Mutating a nanobody against a Marinomonas nuclease domain protein

The target is a Phage-Barnase-EndoU-ColicinE5/D-RelE like nuclease 2 domain-containing protein from Marinomonas: MSKRDKSQSQWNELGLDDLRSLEPEQRLPCPGLVNAAHDFDSAFQILLEAFSLESDLDSIKLEAQHIGLIDIKGNDLKHIVEKRSDARERFVYYALTTIQDPFEIWLSDYEDRTQRFQLIGTFESRAQMLVVIAKYENQTLWNFMHTEAKKLNKHRCGKLIFQRKRVIA

The starting binder is this nanobody, numbered sequentially along its chain: QVQLQESGGGLVQAGGSLRLSCAASERTDSFNNIGWYRQAPGKEREFVATIILFGIKAYADSVKGRFTISRDNAKNTVYLQMNSLKPEDTAVYYCAALDYTEDTRRRYWGQGTQVTVSS

A model of the two together, with the target as the first chain:
Amino acid sequence: MSKRDKSQSQWNELGLDDLRSLEPEQRLPCPGLVNAAHDFDSAFQILLEAFSLESDLDSIKLEAQHIGLIDIKGNDLKHIVEKRSDARERFVYYALTTIQDPFEIWLSDYEDRTQRFQLIGTFESRAQMLVVIAKYENQTLWNFMHTEAKKLNKHRCGKLIFQRKRVIA
Amino acid sequence: QVQLQESGGGLVQAGGSLRLSCAASERTDSFNNIGWYRQAPGKEREFVATIILFGIKAYADSVKGRFTISRDNAKNTVYLQMNSLKPEDTAVYYCAALDYTEDTRRRYWGQGTQVTVSS
């Protein structure tokens, strides 16, 4: 139930573009969707396999550009697919691609005094990607969710750590 | 369908190095994940290292800093460079690939190669 601190700088206050107005070259090709699973156990297994985990007891570390190593813990993946109505497992490779090649990274403060990285993934798709990494003793994958560009803008707050620059041939 | 063939295993003294190879019958950059697992006698199979999509590399904590995964797309081959080997690294090492299609998810395994690290 912790909420982001609303007093932080927002993307529009920093003069940044609305994600809906990005040029095509600022979006990555779609990494593809995984077919939705029919239940929680199958959806969880999809996440475990994509992150190369064998069980909820396993963990791995991924190198996330610009923020260093992050922990991926099998047990922490369960809540991502617990709600079956949005079938987030379909977008697991959007999440992995966003970790590797984010459009933006924000460090956001929360009202409980914790911090989280908000990794913004932009794709040639109606769906875009938010990856949230909790910043504790170790940086840990907390959540990912697909969403539309309009709704993704609200997660662009706090300290801008990284923004991918436009590439002009 | 997809065949994975491991090679490069053997006996090595602690502190030594080995390089494992996994030759794939298809391009290695067409898999969602391709990498290495290992299984010691009496233990469950465990993750070692993988390449995800076009470049994300992930390692188990027990091998981070000692093992390096790499890929040569021209040879359809994935490598595991294992340095500073310990007796605890003794296991059968398996190449595995994950290939999602529109209809099904498929996971392929090689037959494994034995690595034995003597003290």

The site on the target spans two helical stretches, around E49 and A50 and from Y93 to Q100, plus the strand from I60 to E63 and loop residues such as V34, S52 and E54. All binding effects and structures here are predicted by computer, not measured in a lab. Each design is built on and compared with the best so far, called the reference.

1. For the T50L variant, we'd expect binding to be far weaker than the starting binder's. T50, in CDR2, rests against target S52, and with leucine there the binder has no reliable placement. A bulkier side chain without a hydroxyl probably suits this small polar neighbor poorly.

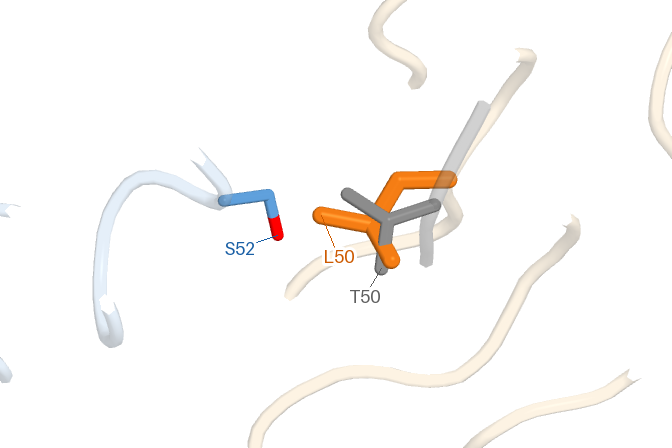
T50L beside target S52, with the old side chain in gray, the new one in orange and the target in blue. Throughout, dashed lines are the polar contacts of just the one model drawn; some don't hold up in repeat predictions, and the text doesn't count them.

2. K57T with Y100R is predicted to be strongly unfavorable. K57 in CDR2 only grazes target K61, L62 and E63, while Y100 in CDR3 lies against target V34 and Y93. No convincing complex emerges, and this pair alone can't tell us which mutation is responsible.

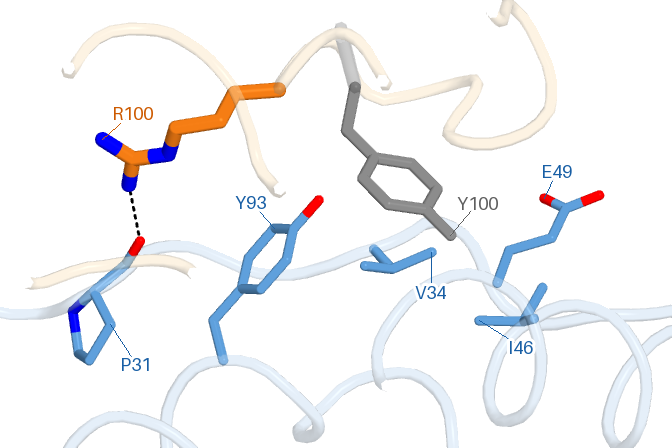
Y100R with target P31, V34, I46, E49 and Y93.

3. Our model estimates that F54E with K57T boosts binding. In CDR2, F54 brushes target Q100, whereas the glutamate has no lasting contact; T57 just reaches target L62. These contacts don't explain the gain, and neither mutation can be credited alone. Both go into the new reference.

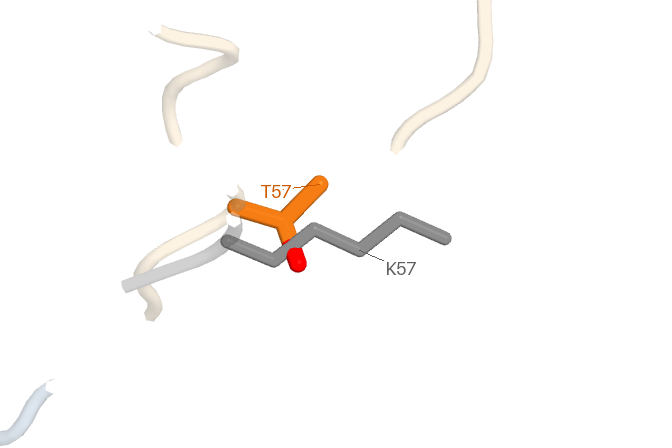
K57T, with no target residue near enough to draw.

4. The short version for N33L: much worse predicted binding. N33 in CDR1 hydrogen-bonds to target Y93 and the backbone of target A50. A leucine side chain can make neither bond, which may be why the variant finds no dependable pose.

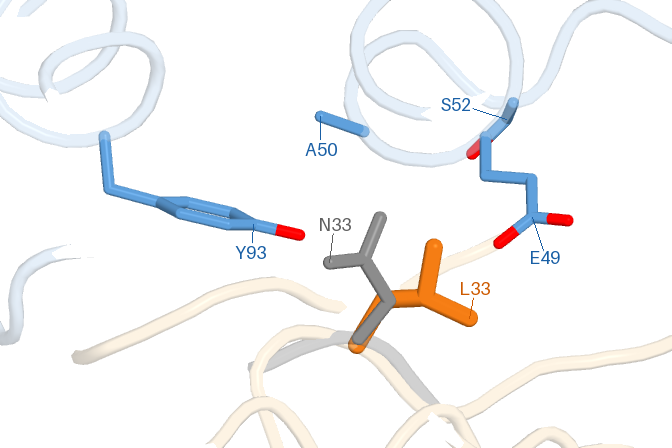
N33L overlaid on the reference pose, with target E49, A50, S52 and Y93.

5. For N33R with R107E, we'd expect far weaker binding than the reference's. The complex becomes uncertain, and both mutations are suspects. Arginine is probably too long to reproduce N33's hydrogen bonds, while R107E, in CDR3, turns a salt bridge partner of target E54 into a like charge.

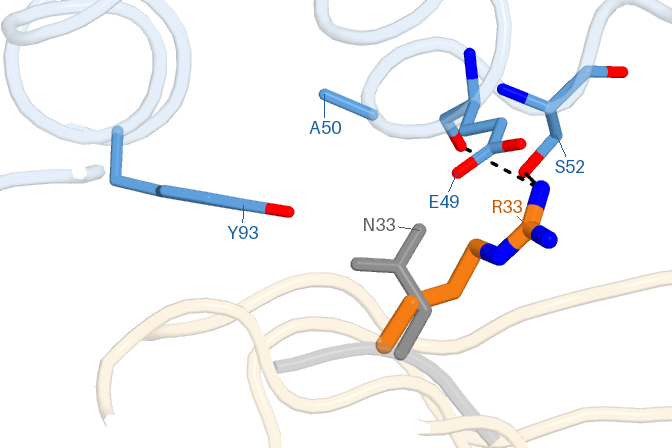
N33R with target E49, A50, S52 and Y93.

6. N33I with L53D is computed to be strongly unfavorable, with no trustworthy pose. Isoleucine removes the amide that bonds to target A50 and Y93, and aspartate puts a charge where L53 of CDR2 leans on target Y93. Either could account for the loss.

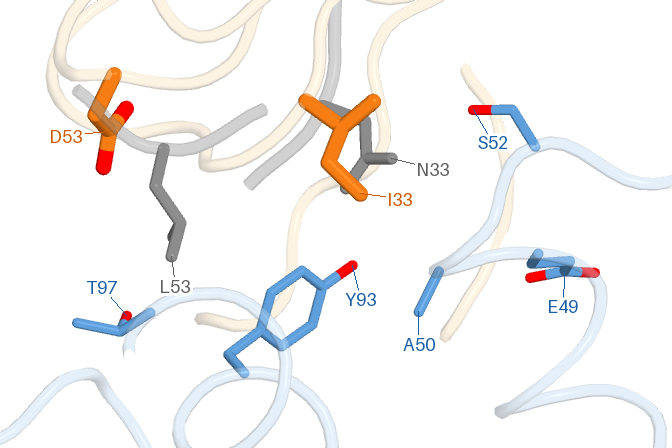
N33I and L53D overlaid on the reference pose, with target E49, A50, S52, Y93 and T97.

7. Our model estimates that N32V boosts binding greatly. N32 in CDR1 sits against target Y93, and valine reaches target A50 as well. Binder N33 trades its bond to target Y93 for one to the target E49 backbone, I52 moves from target Y93 to F51 and L62, and binder F47 leaves target S52. This fairly nonpolar spot may be better off without asparagine's amide. N32V joins the reference.

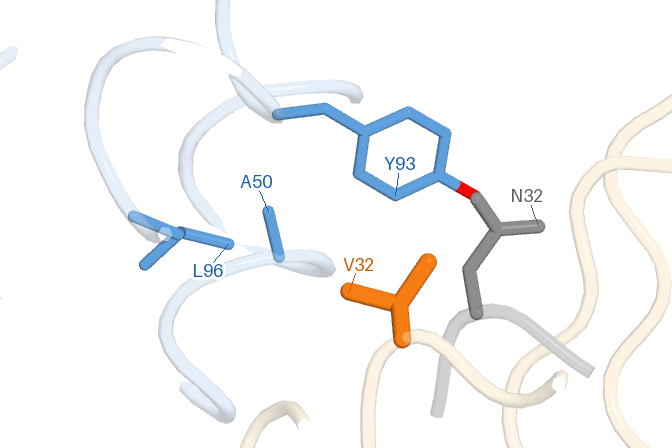
N32V with target A50, Y93 and L96.

8. The short version for I56L: likely no change in computed binding. I56 in CDR2 nestles against target L62, I99 and Q100, and leucine exchanges the L62 contact for target L96. The patch seems to accept either aliphatic shape. The reference keeps isoleucine.

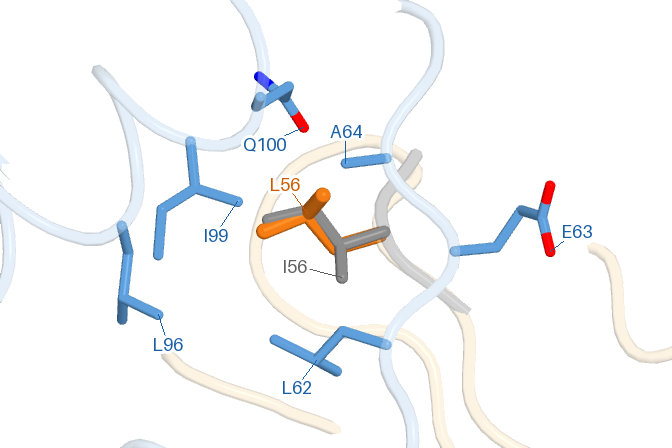
I56L with target L62, L96, I99 and Q100.

9. For binder mutations E54I and R107E together, we'd expect far weaker binding. In the reference, binder E54 bonds through its backbone to target Q100, and R107 now only skims target E49 and E54. The variant can't be placed reliably. Repulsion from those acidic target residues is plausible, though E54I may contribute.

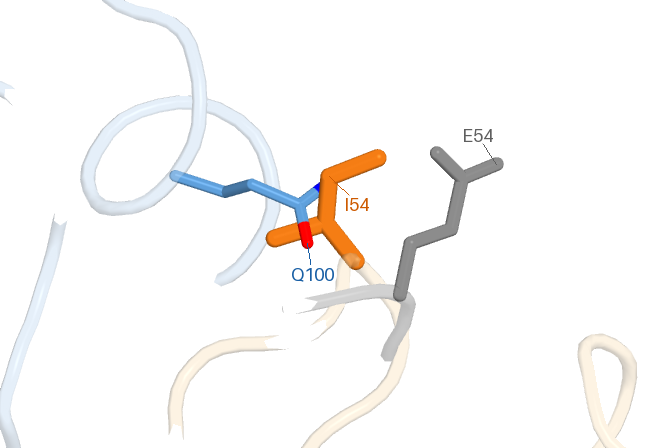
Binder E54I overlaid on the reference pose, with target Q100.

10. Y59P with R107N is predicted to be strongly unfavorable. Y59 in CDR2 hardly meets target K61, and R107's contacts are just as light, yet the pose becomes uncertain. Proline could distort the binder's backbone, or the lost positive charge could matter near target E49 and E54.

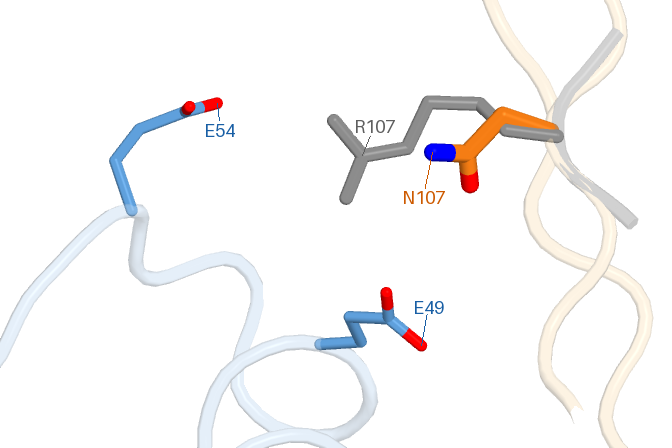
R107N overlaid on the reference pose, with target E49 and E54.

11. Our model estimates that I56L with Y100R leaves binding about the same. L56 behaves as in design 8. R100 stays against target Y93 and replaces tyrosine's contact with target V34 with a hydrogen bond to the target P31 backbone, apparently an even trade. So arginine is tolerated here despite design 2, but neither mutation is carried forward.

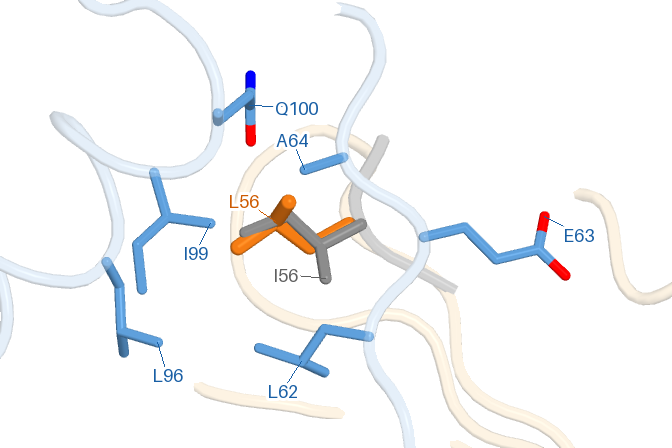
I56L among target L62, E63, L96, I99 and Q100.

12. The short version for T50A with Y59F: expect much worse binding. T50 lightly touches target S52 and I60, Y59 grazes target K61, and the variant has no settled pose. Such faint contacts explain little. Each mutation removes a hydroxyl, and design 1 makes T50 a suspect without clearing Y59F.

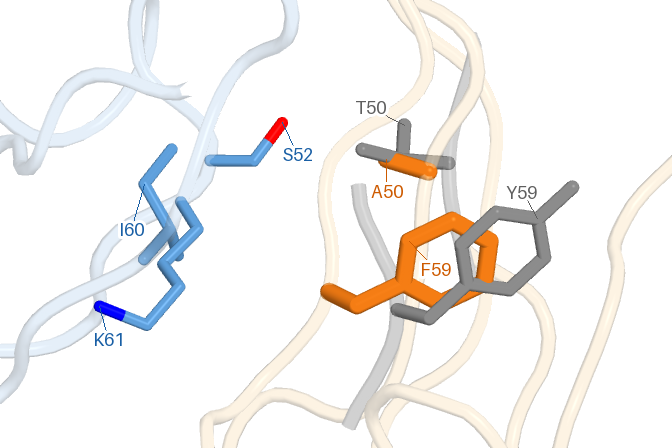
T50A and Y59F with target S52, I60 and K61.

13. For T57H with R105Y, we'd expect binding far below the reference's. H57 keeps the backbone-to-backbone hydrogen bond with target E63. In CDR3, Y105 lies against target I46 and E49 but cannot form arginine's salt bridge to the latter, and binder I52 loses target L62. New framework contacts, from binder Y37, F47 and D61 to target E54, S52 and K61 respectively, apparently don't compensate.

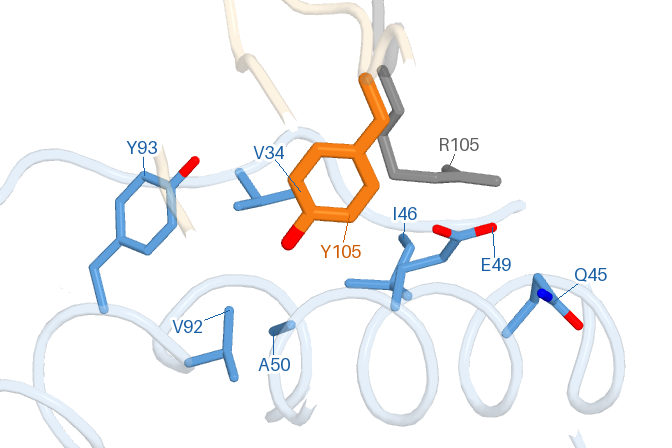
R105Y with target V34, I46, E49 and Y93.

14. G55A with Y100R is modelled as favorable. A55 in CDR2 retains glycine's backbone bond to target Q100. R100 gives up target V34 but bonds to the target P31 backbone, and both rests on target Y93 and bonds to it through its own backbone. Binder R105 loses its salt bridge to target E49, so that bridge seems dispensable. Alanine may steady the loop, though its share isn't isolated. Both mutations enter the reference.

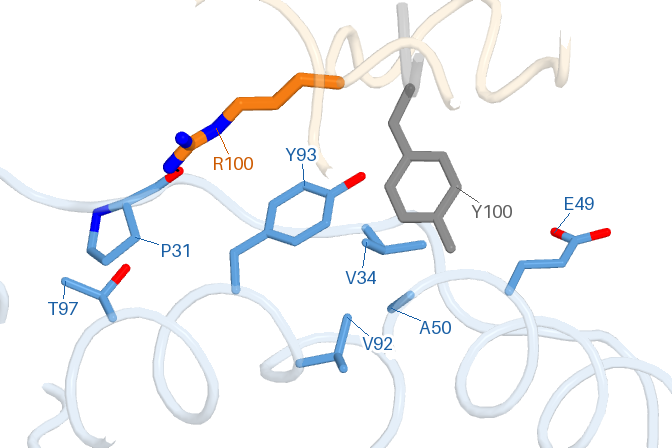
Y100R with target P31, V34, Y93 and T97.

15. Our model estimates that R107N alone sharply diminishes binding. R107 only brushes target E49, yet with asparagine the binder shifts, leaving that position in faint contact with target R27. Arginine may help orient the binder through longer-range attraction to the acidic surface.

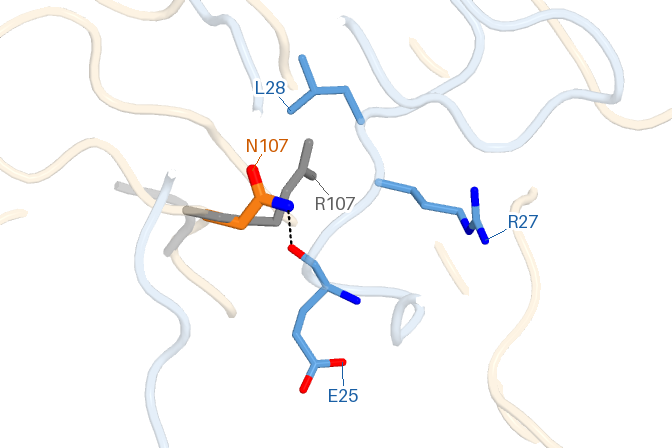
R107N, with the reference binder overlaid on the variant's pose, near target E25, R27 and L28.

16. The short version for binder V32G with E54D: no real change predicted. D54 keeps glutamate's packing and its backbone and side-chain bonds with target Q100. G32 loses target A50 and scarcely reaches Y93, while binder L53 and I56 pick up target Y93 and L96 respectively. Those gains may compensate, or shedding asparagine may be what matters in design 7. The reference stands.

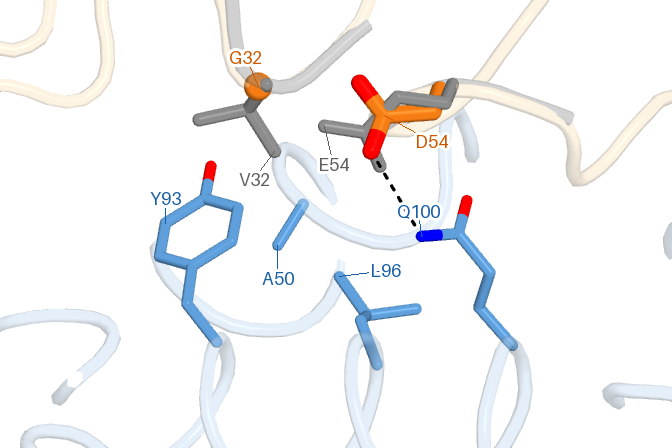
Binder E54D and V32G with target A50, Y93, L96 and Q100.

17. For I56F with R107T, we'd expect far weaker binding. F56 keeps isoleucine's partners and adds target E63, T107 still skims target E49, and binder R105 regains its salt bridge. However, binder E54 and A55 lose their backbone bonds to target Q100, and I52 loses target L62. The larger ring may displace CDR2, but losing R107 could be enough by itself.

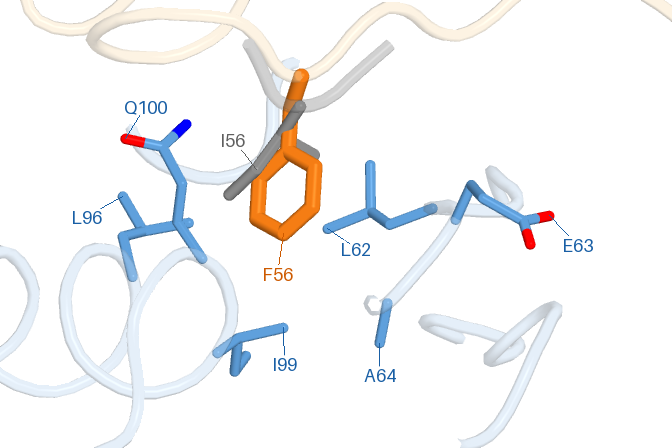
I56F with target L62, E63, L96, I99 and Q100.

18. L53A with T57W is predicted to be strongly unfavorable. L53 fits against target L96 and T97, while alanine only grazes target Q100. W57 loses the backbone bond to target E63 and merely brushes that strand. Lost packing and awkward bulk are both plausible causes.

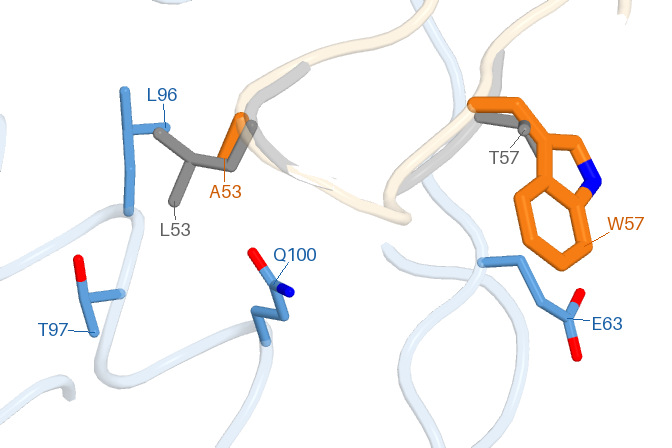
T57W and L53A with target E63, L96, T97 and Q100.

The best overall is design 14, which carries N32V, F54E, G55A, K57T and Y100R. It has a confidently modelled interface and is predicted to bind far better than the start.

Its sequence is: QVQLQESGGGLVQAGGSLRLSCAASERTDSFVNIGWYRQAPGKEREFVATIILEAITAYADSVKGRFTISRDNAKNTVYLQMNSLKPEDTAVYYCAALDRTEDTRRRYWGQGTQVTVSS

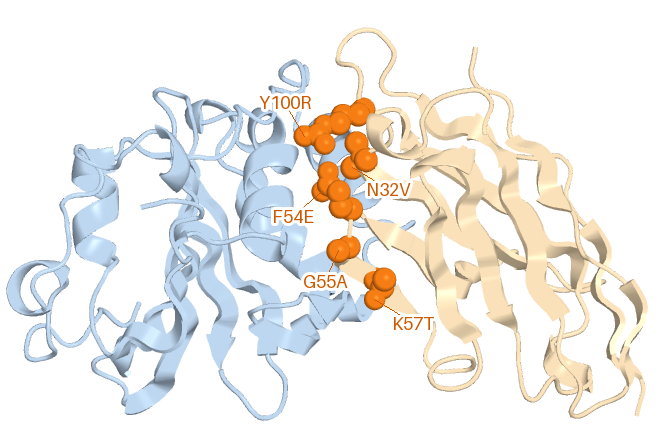
The final complex, with the target in pale blue, the binder in pale orange and side chains that differ from the start as orange spheres.

So what does this target want? The predictions favor a CDR2 that spans the target's strand and helix. Aliphatic binder residues I52, L53 and I56 cover target F51, L62, L96, T97 and I99, and leucine also serves at 56. Around them, the binder backbone bonds to target Q100 from positions 54 and 55 and to target E63 from 57. That arrangement holds with either acidic residue at 54, alanine at 55 and threonine at 57.

Near target E49 to S52, the predictions favor small hydrogen-bonding side chains at binder N33 and T50, and valine over asparagine at 32, where glycine also passes alongside E54D. In CDR3, the best design uses arginines: R100 against target P31 and Y93, R105 against target V34 and I46, and R107 at the acidic edge.

The clearest things to avoid, by prediction, are leucine at binder 33 or 50 and replacing R107, however little it seems to touch. Aromatic residues at binder 56, 57 or 105, a shortened or charged 53, and changes at 59 also appear in poor designs, but only in paired mutations, so those warnings are less certain.